The target was a YlzJ-like protein from Paenibacillaceae, or possibly one domain of it. Its site consisted mostly of strands, with hydrophobic side chains bordered by charged and polar ones. The binder was a 126-residue nanobody, and numbering runs sequentially along each chain rather than by an antibody scheme. All structures and rankings here are computed predictions, with no experiments behind them.

Target: MSNMHELKMAVTLEHHVVLTLEDGNSIVGLPKWGHRPEKVQIRTVEGAVWVMLEEIKHVTRIIPMQF

Starting nanobody: EVQLQASGGGLVQAGGSLRLSCAASGRTLSTYTVAWFRQAPGKEREFVTAIKVKTETESYTDSVKGRFTISRDNAKNTVYLEMNSLKPEDTAVYYCATAYGWNYDRLRSESYYDYWGQGTQVTVSS

In the starting model, the nanobody's E58 and Y60 paired backbone to backbone with target W50 and A48, much like an extra strand. In CDR2, E58 also formed salt bridges with target R36 and K39, and K52 with target D23 and E55. In CDR3, W102 and Y104 made backbone hydrogen bonds to target N25, while R108 lay against target E46. Each mutant was compared with the parent sequence, meaning the best design up to that point. All mutations are in the nanobody.

The first mutant, N103K with Y104G, scored below the parent sequence. N103 had only grazed target N25, but Y104 had rested on target N25, I27 and V49. Glycine offers no side chain to cover that patch and loosens the loop, a plausible cost, though the mutant gave no reliable pose to check.

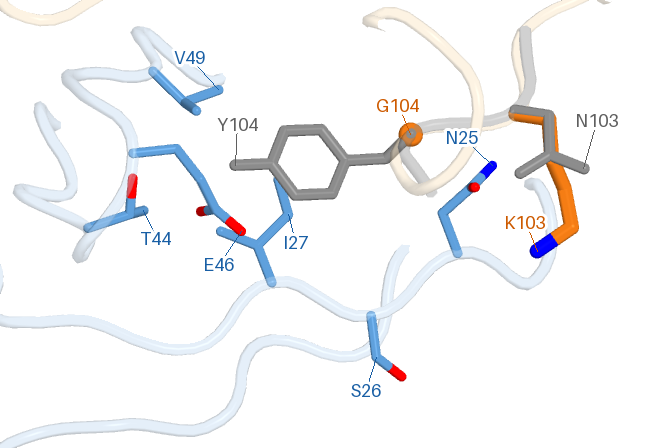
Y104G and N103K on the parent's pose near target N25, I27 and V49, with old side chains gray, new ones orange and target residues blue. In every panel, a dashed line is a polar contact in that particular model; the text goes by what most predictions agree on, which may be fewer bonds.

S30I, Y104L and L107V together scored level with the parent sequence. L104 kept the backbone bond to target N25 and the packing on I27, but no longer reached V49, and the nanobody's W102 lost its own bond to N25. Positions 30 and 107 made no lasting contact. A smaller hydrophobic residue seemed adequate at 104.

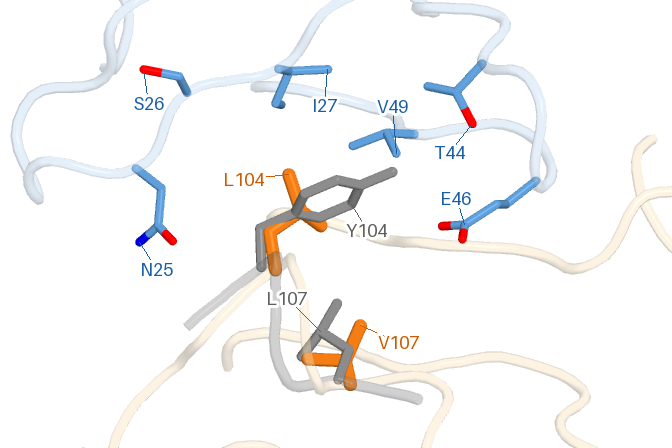
Y104L and L107V with target N25, I27 and V49.

With W102R, Y104F and D105I, the score fell far below the parent's. No dependable pose emerged. Phenylalanine preserves the ring at 104, so the likelier suspects were the new positive charge at 102 and the loss of polar D105, both beside target N25.

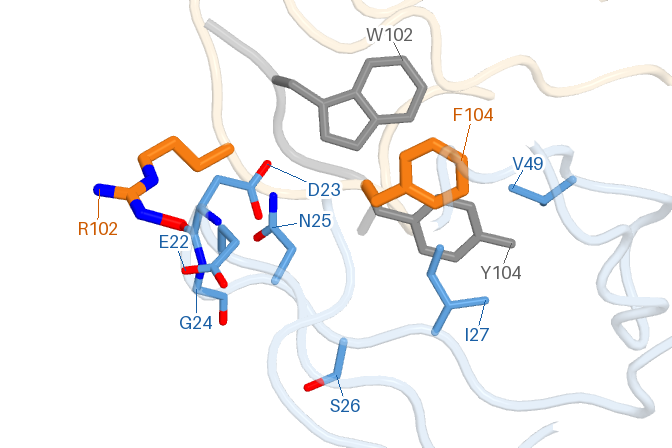
Y104F and W102R with target D23, N25 and I27.

The pair E58F and S59L scored below the parent sequence. S59 had hardly touched target A48 and V49, whereas E58 had engaged both R36 and K39 on the target. Phenylalanine cannot make those salt bridges, which may be why the complex could not be placed with confidence.

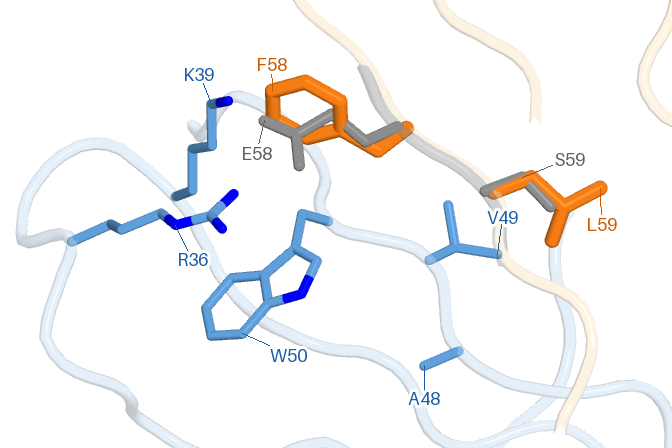
E58F and S59L on the parent's pose, with target R36, K39, V49 and W50.

K52R plus Y104R came in below the parent. The first mutation kept the positive charge facing target D23 and E55, while the second put a charge where tyrosine had covered target I27 and V49. That looked like the poorer chemical match, although the pose was too uncertain to confirm it.

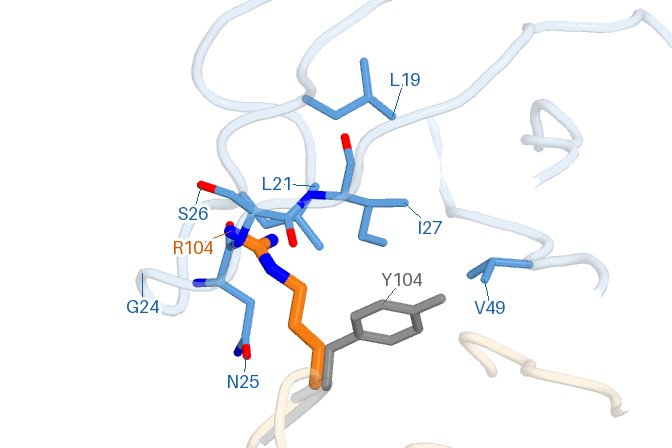
Y104R on the parent's pose, near target L21, N25 and I27.

A mutant carrying T55V, T57L, W102D and D105H scored far below the parent sequence and had no trustworthy pose. The two threonines had packed on target E55 and V51, and both lost their hydroxyls. Aspartate at 102 might also have been repelled by target D23, but the mutations could not be judged separately.

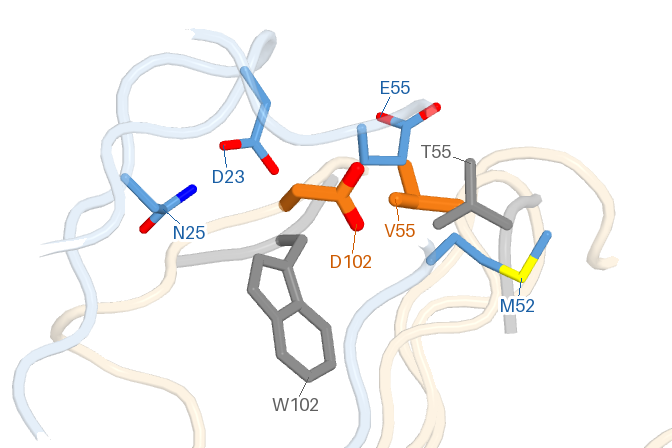
W102D and T55V on the parent's pose, with target D23, N25 and E55.

Combining T55R, T57V and E58P put the score far below the parent's. Arginine might seem a good partner for target E55, but proline at 58 removed both the acid facing target R36 and K39 and the backbone NH available for pairing with W50. That probably undermined the interface, and the model settled on no clear arrangement.

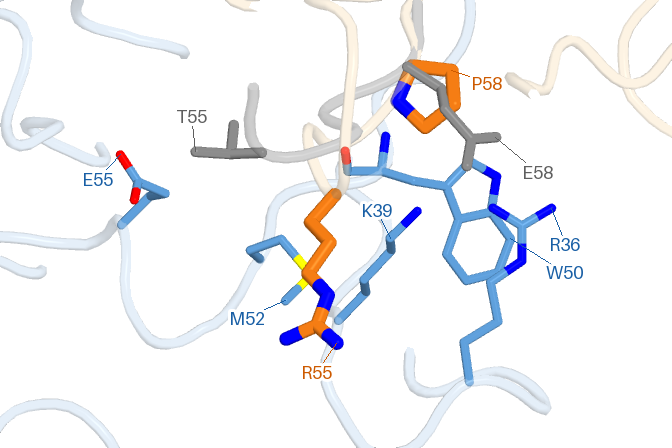
E58P and T55R on the parent's pose, with target R36, K39, W50 and E55.

T57P, E58L and D105Y scored far below the parent sequence. Leucine again removed the E58 salt bridges, and proline, replacing a threonine that lay on target V51, could have distorted the neighboring backbone pairing. D105 had only brushed target N25. With no reliable pose, these remained inferences.

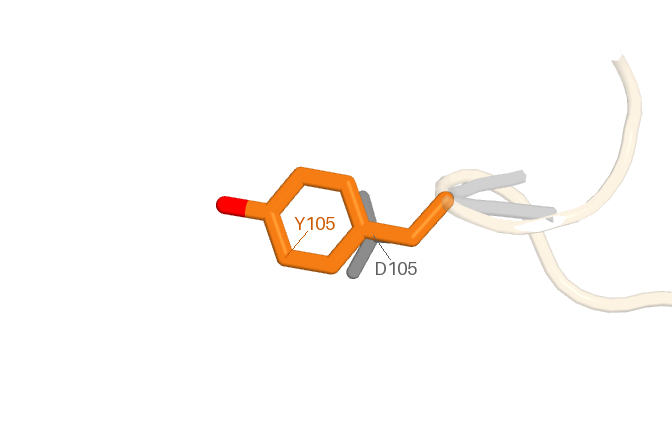
D105Y on the parent's pose, with no target residue near enough to draw.

Next came E56Y, T57F, S59P and Y104K, which scored below the parent. The position of the nanobody became uncertain. Proline between the pairing residues E58 and Y60 may have disturbed the strand, while lysine at 104 brought a charge to target I27 and V49. The new rings at 56 and 57 could not be assessed.

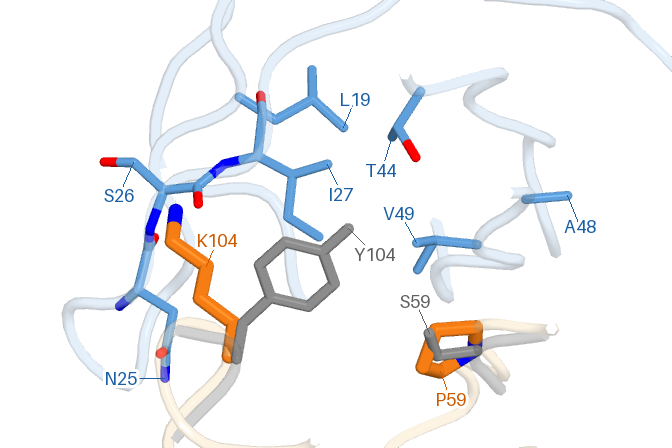
Y104K and S59P on the parent's pose, with target I27, A48 and V49.

S30I, S59F and Y104L scored above the parent sequence, and all three were carried forward. F59 packed on target A48 and V49, which serine had scarcely reached. L104 retained only the packing on target I27, W102 lost its bond to N25, and I30 stayed clear of the interface. Since S30I and Y104L had also appeared in the level mutant, the added hydrophobic cover from F59 was the likeliest source of the gain.

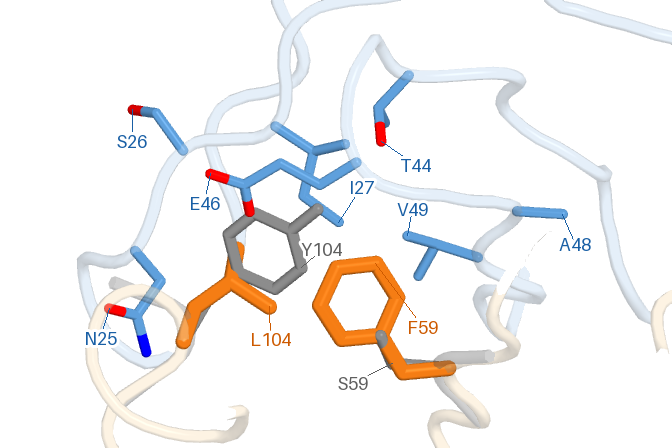
Y104L and S59F with target I27, A48 and V49.

Adding W102N and L107V lifted the score far above the parent's, and this became the new parent sequence. Tryptophan had by then been only skimming target D23 and N25. Asparagine packed on D23, hydrogen-bonded to its backbone, and bonded to N25 through both side chain and backbone. V107 made no steady contact, so the gain probably came from fitting a small amide to this polar spot.

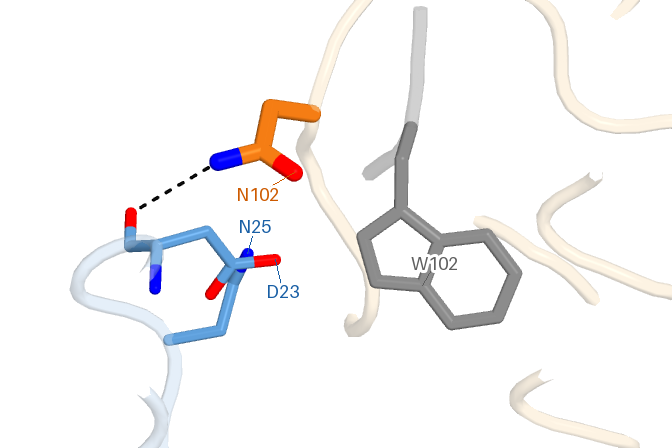
W102N with target D23 and N25.

T55E, E56D, E58D and L104T scored far below the new parent. The nanobody adopted a different pose, with its own E55 close to the like charge of target D23. D56, D58 and T104 had no stable contacts, so the bonds to target R36, K39 and W50 and the packing on I27 were gone from those positions. Aspartate may be too short at 58, though the other mutations could also have driven the shift.

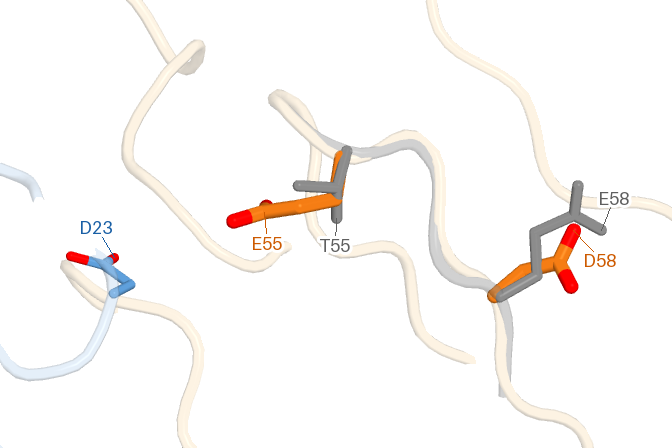
E58D and T55E with target D23, the parent laid onto the mutant's pose.

E56I with N103D scored about even with the parent sequence and was not kept. Position 56 bonded to target K39 through its backbone, which isoleucine did just as well. D103 barely met target N25, like the asparagine before it, and L104 regained a backbone bond to N25 without a clear benefit.

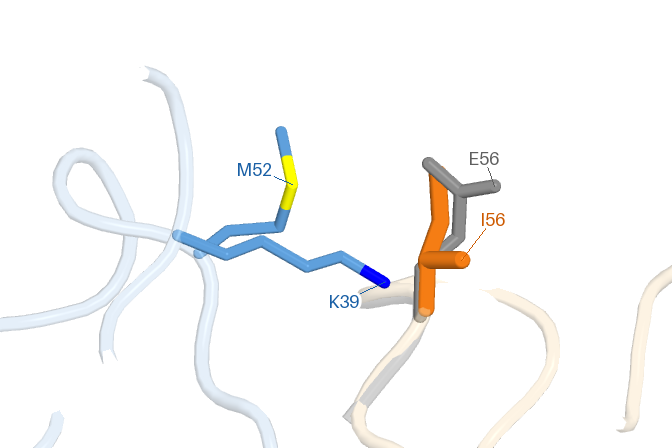
E56I with target K39 and M52.

For E56G, F59S and R108Q, the score dropped far below the parent's. This stripped the ring from target V49 and the positive charge from beside target E46, while glycine probably loosened the backbone that bonded to K39. No convincing pose remained, and any of these could have contributed.

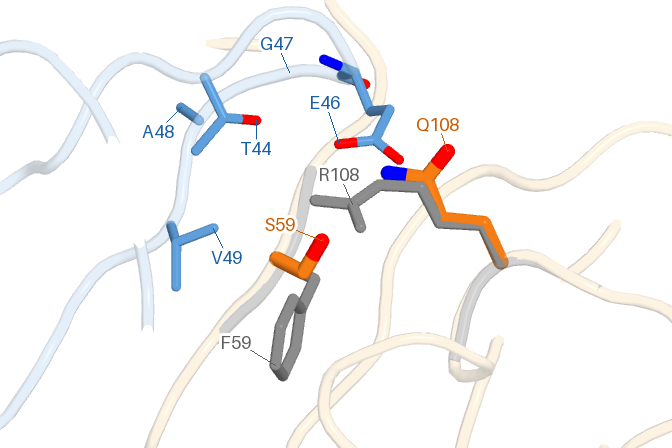
R108Q and F59S on the parent's pose, with target E46, A48 and V49.

K52R, A99V, N103D and L104F scored above the parent sequence and were all retained. F104 reached target L21 as well as N25 and I27, and made a backbone bond to N25. Meanwhile R52 lost lysine's salt bridge to target D23, and N102 gave up its packing on D23 and its bonds to the D23 backbone and, through its side chain, to N25. V99 and D103 had little or no contact. The broader packing of F104 was the most plausible benefit, suggesting that the ring had not been the problem in the earlier Y104F mutant.

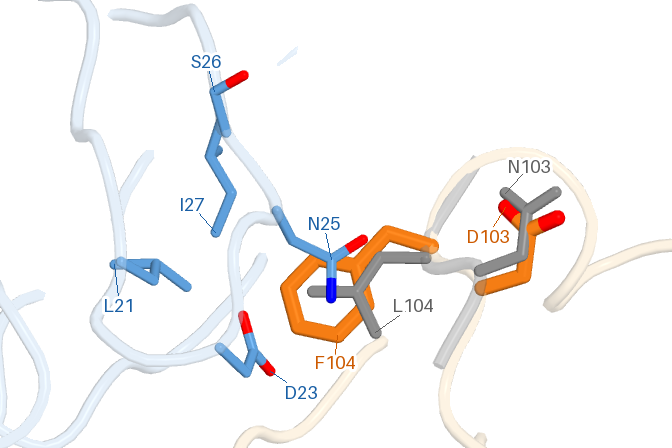
L104F and N103D with target L21, N25 and I27.

The double mutant N102L and R108K scored far below this parent. N102 had been hydrogen-bonding to target D23 and N25, but leucine, with no polar group on its side chain, barely reached either. K108 still packed on target E46, yet exchanged arginine's salt bridge for a bond to the E46 backbone. Either loss could have mattered.

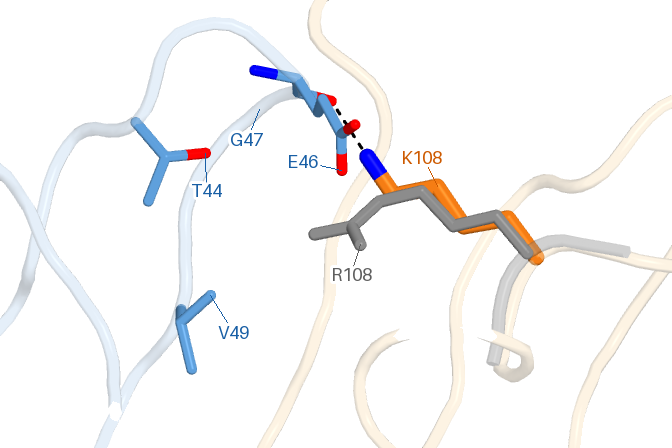
R108K with target T44, E46 and V49.

F59L, N102R, F104P and R108T scored far below the parent sequence. They removed the rings on target V49 and I27, the amide at D23 and the charge facing E46, and proline also constrained the backbone near N25. The prediction offered no firm pose from which to apportion the damage.

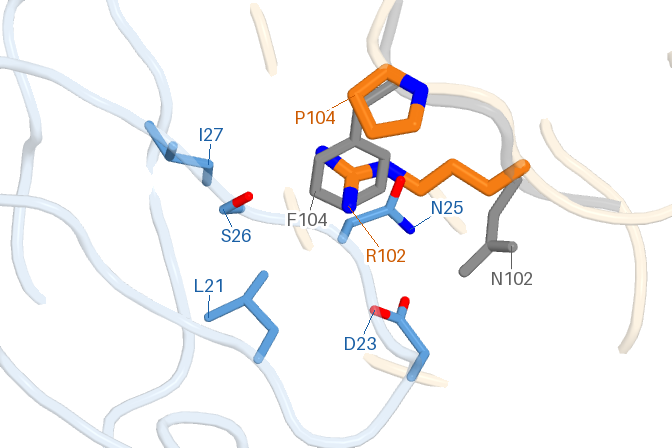
F104P and N102R on the parent's pose, with target L21, D23, N25 and I27.

The best design was therefore the one made by adding K52R, A99V, N103D and L104F. It scored far above the starting nanobody and had a confidently predicted interface. Relative to the start, it carried S30I, K52R, S59F, A99V, W102N, N103D, Y104F and L107V.

Final sequence: EVQLQASGGGLVQAGGSLRLSCAASGRTLITYTVAWFRQAPGKEREFVTAIRVKTETEFYTDSVKGRFTISRDNAKNTVYLEMNSLKPEDTAVYYCATVYGNDFDRVRSESYYDYWGQGTQVTVSS

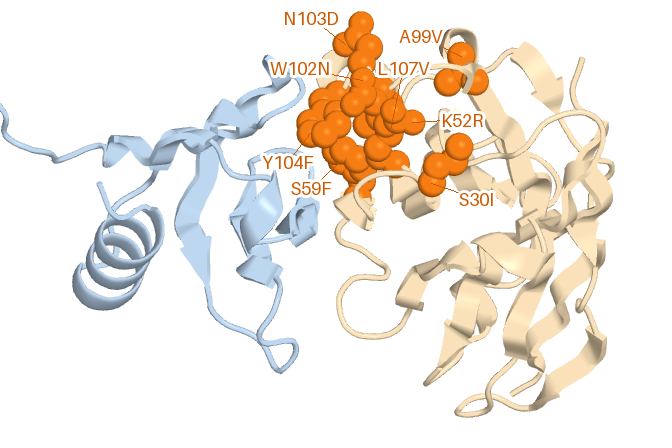
The final complex, with the target pale blue, the nanobody pale orange and side chains that differ from the start as orange spheres.

Overall, the predictions favored a nanobody that paired its backbone with target A48 and W50 through Y60 and E58, with that glutamate reaching target R36 and K39. They favored phenylalanine at 59 over target V49, and a large hydrophobic residue at 104, with phenylalanine covering target L21 and I27. The polar spot at target D23 and N25 appeared to suit asparagine at 102, and target E46 an arginine at 108. Position 56 tolerated isoleucine, and the K52 salt bridges proved dispensable in the final model.

The changes to avoid, judging from mutants that all carried several mutations, were replacing E58, putting proline at 57 to 59, and placing charged or small residues, or proline, at 104. Mutants with a charged residue or leucine at 102, or without R108, also scored far below their parents.